Interviewer: The starting design is a nanobody against a quercetin dioxygenase-like cupin family protein from Amorphus.

The target sequence is: MAGLSVTLDETTWHPWEDPEQGRDDRVSWTTVFPEHLAPVVGIADIDPGGALPRHYHAPVEIYHVIEGVGEVEIAGEIHSLREGVTAYVPANAWHETRNTGEGPLRILYFFPEARFEDVDYHFR

The nanobody sequence is: DVQLQASGGGSVQAGGSLRLSCVASQNLNRFRKMGWYRQVPGSQRERVALIQGKSLLYAGSVEGRFTISRDNAKNSIYLQMNNLKPEDSAVYYCRATTRDYYWGQGTQVTVSS

The predicted pose of the binder on its target:
């Protein structure tokens, strides 16, 4: 394969839905590459007051903040988010991400060693 | 600077239809997201329908009844609202998003029993 380049207006976006907490219409997300490829690269958009609720998954995850302000709690410790911040989420660490600003929070999320189709989200 | 003008609100009986329009002062291709929100007094604005990337996203309460669309030549987005219910009564706002949010003025939709 000669490689891929993808723009976000070519991707399919999804609402955030969680089996126990339901849908948060302030959150939408997309995966950039096909879900059977590793690594995973994706974008999450979070409106003010929105959150990716507390969860964990086996693969390590990396966040990079494209724009906006917020917080991520990782394994009980709060880290400030703002443009340029890169956050490391260890394997199986509980984390929760929220928009604490008044504008859009846009985060690149990245699973360096996983395929998206193999990532299982756990909320309990 | 981005300006949005919403129109098409009005009064209709339950089961009726309305079509809202929102005209942007700029080409729609400049926006990351475009959509419709609604607000009843005393509540926060809630998302009704959104165009993002190749996706159309709807609130569960309107799915199957409302259709969002765009016309790039007219710099416009639309909300076709069918089978309207009294609980759809609200002020409807269009919003476009870049690194900032831009809101149109509201247009009132009133659905009577």
């Amino acid at each position: 394969m000669a490689g891929l380049s993808v723009t976000l207006d070519e991707t399919t976006w999804h609402p955030w839905e969680d089996p126990e907490q339901g849908r948060d219409d302030r959150v939408s997300w997309t995966t950039v590459f096909p879900e059977h490829l590793a690594p995973v690269v994706g974008i999450a958009d979070i409106d003010p007051g929105g959150a990716l609720p507390r969860h964990y998954h086996a693969p390590v995850e990396i966040y990079h903040v494209i724009e906006g302000v917020g917080e991520v709690e990782i394994a009980g410790e709060i880290h400030s988010l703002r443009e340029g911040v890169t956050a490391y989420v260890p394997a199986n660490a509980w984390h929760e991400t929220r928009n604490t600003g008044e504008g859009p929070l846009r985060i690149l999320y990245f699973f360096p060693e996983a395929r998206f189709e193999d990532v299982d989200y756990h909320f309990r | 600077d981005v300006q949005l003008q919403a129109s098409g609100g009005g009064s209709v009986q339950a089961g009726g239809s309305l079509r809202l329009s929102c005209v942007a002062s700029q080409n729609l291709n400049r926006f990351r997201k475009m959509g419709w929100y609604r607000q009843v007094p005393g509540s926060q604005r809630e998302r009704v329908a959104l165009i993002q990337g190749k996706s159309l996203l709807y609130a569960g309460s309107v799915e199957g009844r409302f259709t969002i669309s765009r016309d790039n030549a007219k710099n416009s987005i639309y909300l076709q609202m069918n089978n309207l219910k009294p609980e759809d009564s609200a002020v409807y706002y269009c919003r476009a998003t870049t690194r900032d949010y831009y809101w149109g003025q509201g247009t009132q939709v009133t659905v009577s029993s």

How does it sit?

Designer: Its CDR2 lies along the target's Glu10 to His14, and reaches the strand residues Ser28 and Asp45. Basic side chains from CDR1, CDR3 and the framework pair with the target's Asp25, Asp45, Asp47, Glu67 and Glu83. Numbering is sequential along each chain, with no antibody scheme. The structures and binding effects, however plausible, are computed rather than measured.

Interviewer: What does Gly53Arg do in CDR2?

Designer: It ranks far lower, with no reliable placement on the target. The glycine sits just against the target's Leu8, Asp9, Thr11 and Trp13, probably leaving too little room for arginine.

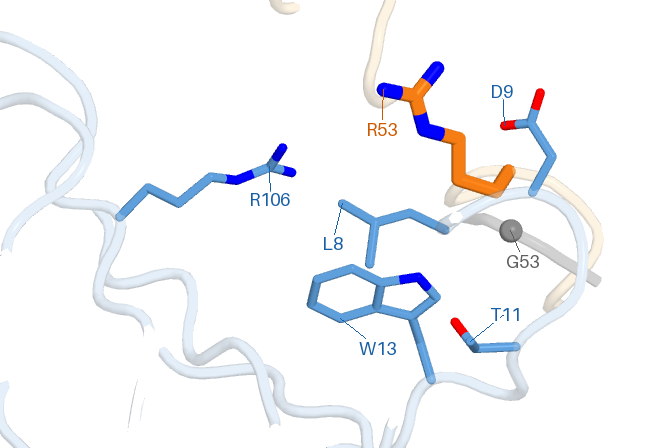
Gly53Arg is shown with the old residue gray, the new one orange, and target residues, including Thr11 and Trp13, blue. The close-ups each come from a single predicted structure, whose polar contacts are dashed; the discussion ignores those that don't recur across predictions.

Interviewer: And Gln52Met/Tyr101Phe, in CDR2 and CDR3?

Designer: The predicted effect is neutral. Methionine stays against the target's Trp13, Ser28 and Asp45, giving up glutamine's hydrogen bonds to the latter pair. Phenylalanine keeps tyrosine's packing but loses its hydrogen bond to target Asp47. Those bonds seem dispensable if the space stays filled. The start remains the working design.

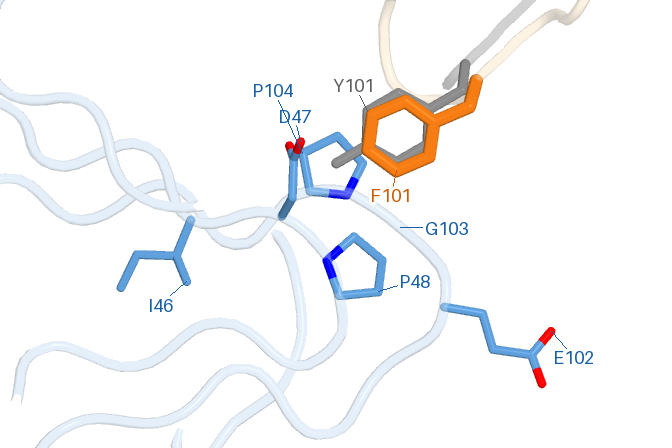
Tyr101Phe appears beside the target's Asp47, Pro48, Gly103 and Pro104.

Interviewer: What about Gln52Gly?

Designer: That is predicted to weaken binding greatly, and the pose becomes uncertain. Glycine removes the side chain spanning the target's Trp13, Ser28 and Asp45, likely leaving a gap and a looser loop.

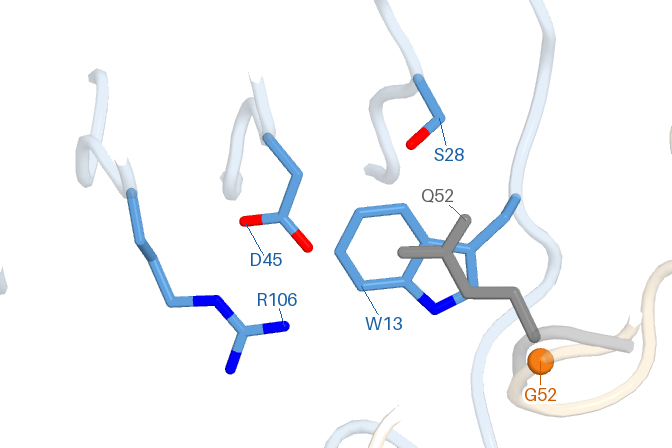
Gln52Gly is drawn with the target's Trp13, Ser28 and Asp45.

Interviewer: How does Leu57Tyr/Thr97Tyr fare?

Designer: This candidate ranks far lower and has no dependable pose. Leu57 in CDR2 rests on target His14, while Thr97 in CDR3 grazes target Pro104. Either new ring might crowd the interface, but their effects can't be separated.

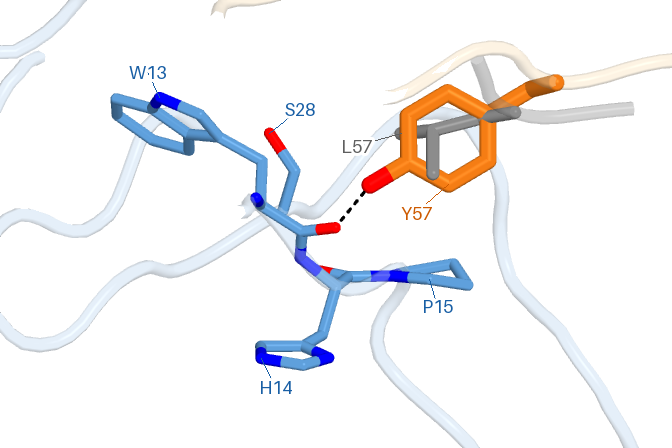
Leu57Tyr is shown near the target's Trp13, His14 and Pro15.

Interviewer: And Gln52Arg/Tyr101Val?

Designer: The predicted effect is strongly negative, with no settled placement. Arginine may be too long for glutamine's site, despite the target's acidic Asp45 nearby. Valine also removes the ring covering target Pro48 and Pro104, so the cause is unresolved.

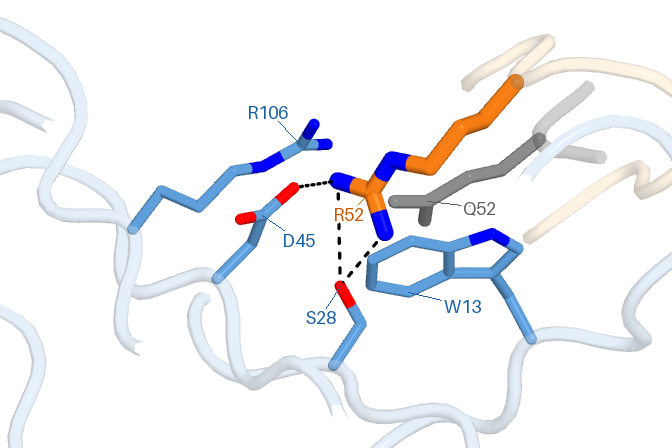
Gln52Arg appears among the target's Trp13, Ser28, Asp45 and Arg106.

Interviewer: What happens with Asn29Ser/Gln52Lys?

Designer: It ranks far lower, again without a trustworthy pose. Asn29 in CDR1 has no lasting target contact, so suspicion falls on the lysine, whose charge may sit badly near target Arg106. That is an inference from a paired change.

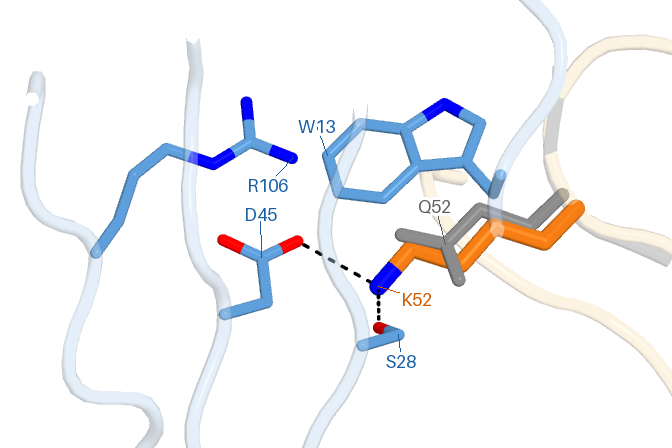
Gln52Lys is drawn with the target's Trp13, Asp45 and Arg106.

Interviewer: What about Tyr58His in CDR2?

Designer: Predicted binding is about unchanged. This position hydrogen-bonds to target Arg23 through its backbone, and histidine does likewise.

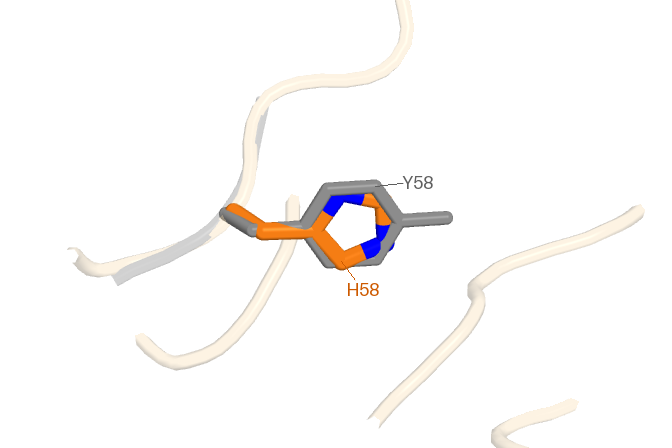
Tyr58His is shown with no target residue close enough to draw.

Interviewer: And Tyr58Arg?

Designer: It ranks about level. The backbone bond to target Arg23 persists, suggesting that the side chain matters little. The working design is still the start.

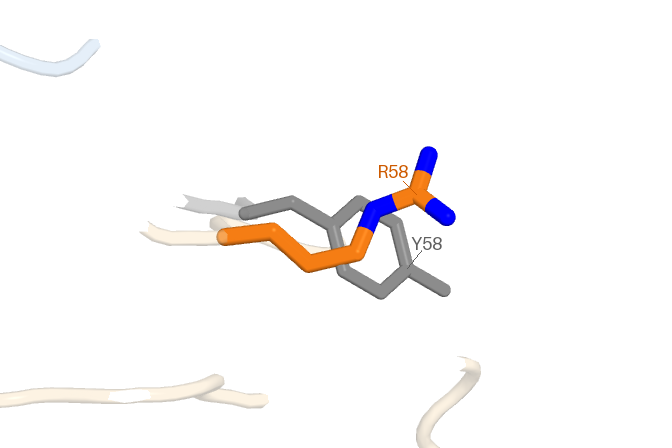
Tyr58Arg appears with no target residue within drawing range.

Interviewer: What does Arg95Asn do in CDR3?

Designer: It is predicted to strengthen binding. The salt bridge to target Asp47 disappears, and asparagine makes no steady contact in its place. Meanwhile, the binder's framework Gln44 gains a hydrogen bond to target Arg26, and the binder's Arg47 settles against that same residue. Removing a long side chain may let the framework sit closer. This becomes the working design.

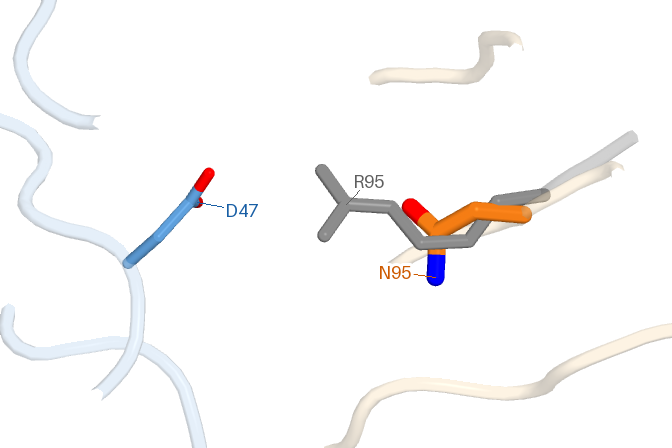
Arg95Asn is shown with the target's Asp47.

Interviewer: On that background, how does Tyr58Asp do?

Designer: The predicted effect is negligible, and it isn't kept. The backbone bond to target Arg23 survives, although some contacts go elsewhere, including salt bridges from the binder's Lys33 and Arg47 to the target's Asp45 and Asp47, respectively.

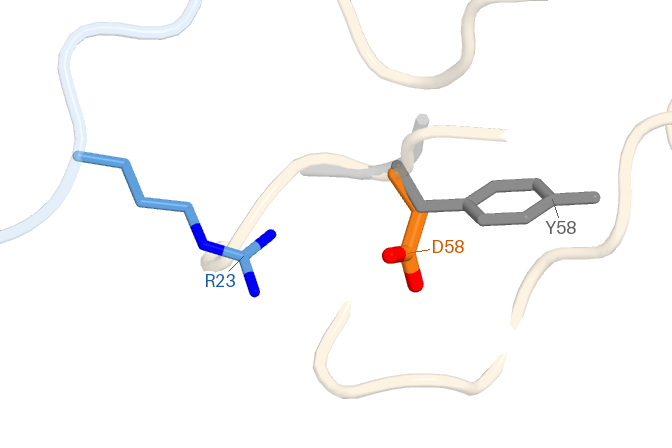
Tyr58Asp appears beside the target's Arg23.

Interviewer: And Tyr101Thr?

Designer: It ranks about the same. Threonine only brushes target Pro104, surrendering tyrosine's broad packing and hydrogen bond, and binder Arg99 lets go of target Glu67. New contacts may compensate: binder Arg32 pairs with target Asp45, and binder Tyr37 meets target Asp47. The working design keeps Tyr101.

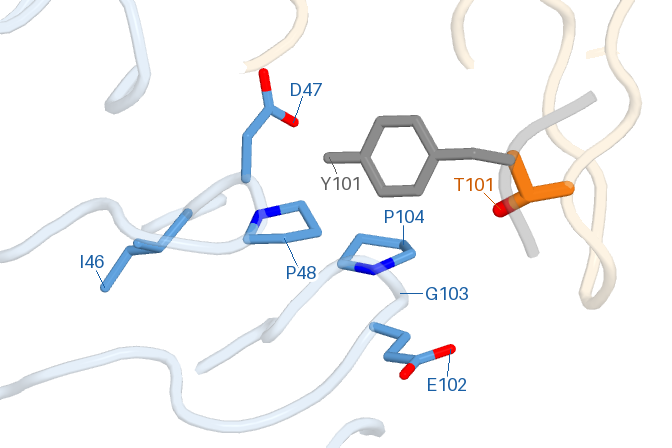
Tyr101Thr is drawn with the target's Asp47, Pro48 and Pro104.

Interviewer: What about Lys33Asn/Asp100Gln, in CDR1 and CDR3?

Designer: The predicted effect is positive, and both carry forward. Lysine's salt bridges to the target's Asp45 and Asp47 give way to a faint contact with Asp45, while position 100 skims target Pro104 before and after. Binder Tyr37 takes over from Tyr101 in packing against target Asp47, and the binder's Ala59 and Gly60 engage target Asp25. A better overall fit may outweigh the lost charge pairs, but neither replacement can be credited alone.

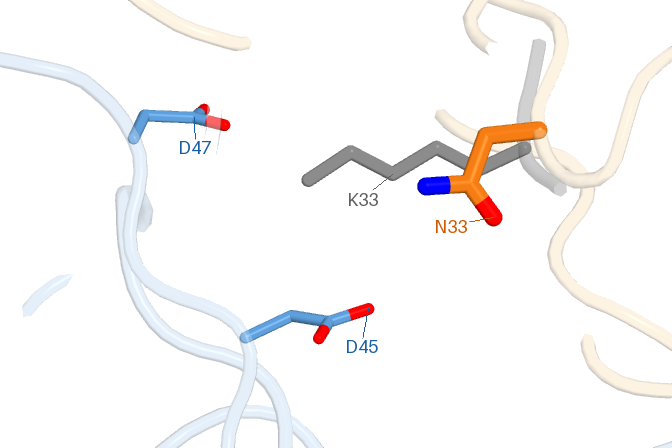
Lys33Asn is shown beside the target's Asp45 and Asp47.

Interviewer: How does Leu57Val fare?

Designer: It ranks far lower, with no reliable pose. In the working design, leucine lies against the target's Trp13 and His14. Valine is shorter and branches nearer the backbone, so it may fail to preserve that fit in this setting.

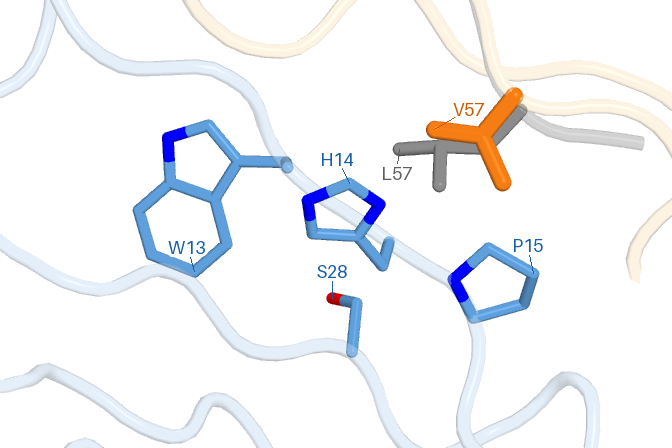
Leu57Val appears with the target's Trp13, His14 and Pro15.

Interviewer: And Lys54Asp in CDR2?

Designer: It is predicted to weaken binding sharply. Lysine leans on the target's helical Glu10, whereas aspartate holds no steady contact. The nanobody shifts, and its Arg47 loses a hydrogen bond to the backbone of target Asp25. Repulsion from the target's Asp9 and Glu10 is a plausible cause.

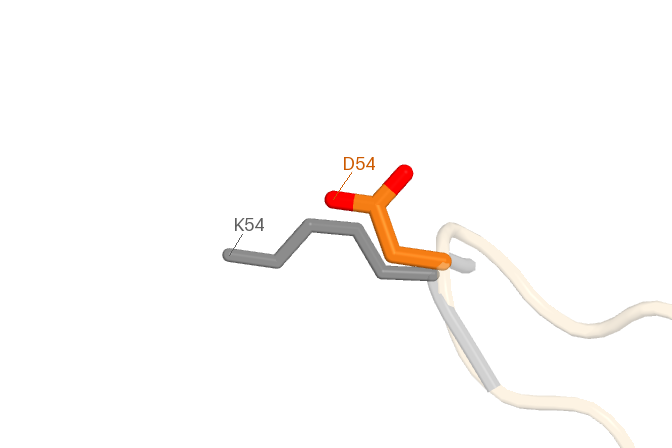
Lys54Asp is shown with the old binder laid onto the new pose and no target residue near enough to draw.

Interviewer: What about Arg32Tyr/Ser55Asp?

Designer: The predicted effect is strongly negative, leaving the placement uncertain. Tyrosine cannot reproduce the salt bridge from CDR1's Arg32 to target Glu67. Ser55 in CDR2 nestles against target Trp13 and hydrogen-bonds to its backbone, a spot that may not suit a charge. Either replacement could be responsible.

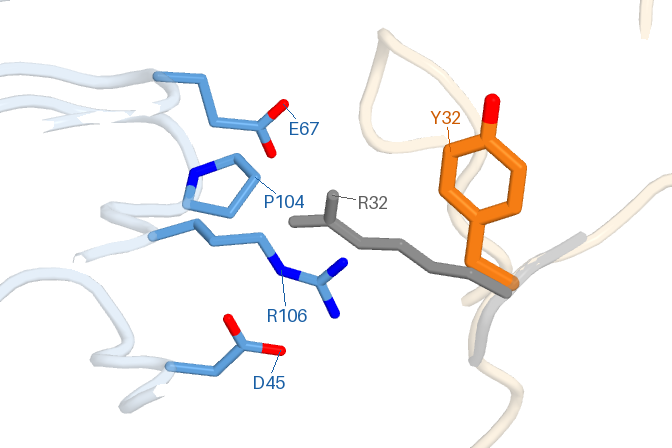
Arg32Tyr is laid onto the earlier design's pose, near the target's Asp45, Glu67, Pro104 and Arg106.

Interviewer: And Asn33Tyr/Leu57Val?

Designer: This candidate ranks higher and becomes the working design. Tyrosine lies against target Asp45, which asparagine hardly reaches. Valine keeps contact with the target's Trp13 and trades His14 for Pro15. Binder Arg47 moves its hydrogen bond from the backbone of target Asp25 to that of Asp45, and binder Thr97 closes onto target Pro104. Since Leu57Val alone ranks far lower on the same background, Tyr33 makes the difference, perhaps by seating the nanobody so that valine fits. Whether valine then helps or is merely tolerated is unknown.

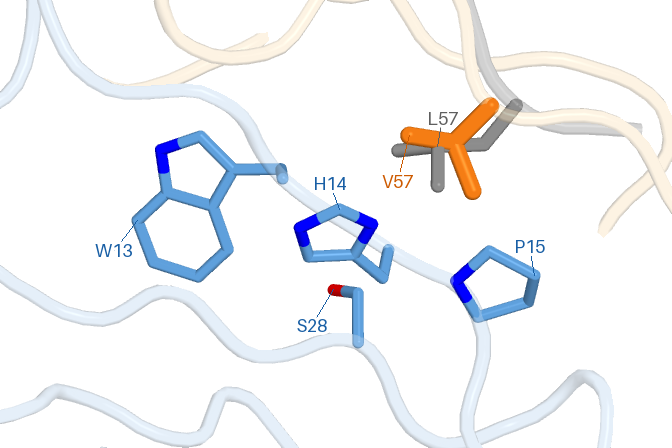
Leu57Val is drawn beside the target's Trp13, His14, Pro15 and Ser28.

Interviewer: Which design is best overall?

Designer: That one, carrying Lys33Tyr/Leu57Val/Arg95Asn/Asp100Gln. It ranks far higher than the start, and its interface is predicted with confidence.

Its sequence is: DVQLQASGGGSVQAGGSLRLSCVASQNLNRFRYMGWYRQVPGSQRERVALIQGKSLVYAGSVEGRFTISRDNAKNSIYLQMNNLKPEDSAVYYCNATTRQYYWGQGTQVTVSS

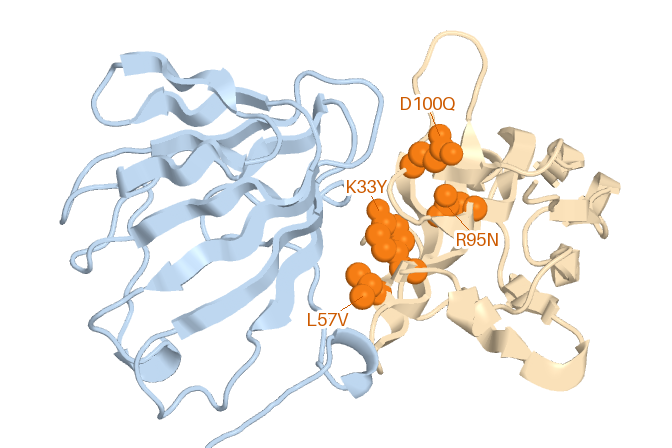
The whole final complex shows the target pale blue and the binder pale orange, with side chains that differ from the start as orange spheres.

Interviewer: So what does this target want from a binder?

Designer: The predictions favor a CDR2 fitted closely around the target's Trp13. On the binder, that means glutamine at 52, or an uncharged side chain of similar size, glycine at 53, lysine at 54 beside the acidic helix, and serine at 55. Position 57 suits an aliphatic side chain, with valine favored only alongside Tyr33. Position 58 contributes through its backbone and accepts varied side chains.

Around the target's Asp45 and Asp47, they favor the binder's Tyr33, Tyr37 and Arg47, with a short neutral residue at 95. The binder's Arg32 and Arg99 supply positive charge for target Glu67, while its Thr97 and Tyr101 cover target Pro104, though the ring at 101 is replaceable.

They argue against arginine at 53, glycine at 52 and aspartate at 54. Paired replacements also cast doubt on positive charge at 52, aspartate at 55, and tyrosine at 32, 57 or 97. Although the site is acidic, candidates that give up salt bridges can rank higher, so the predictions appear to favor overall fit above pairing every charge.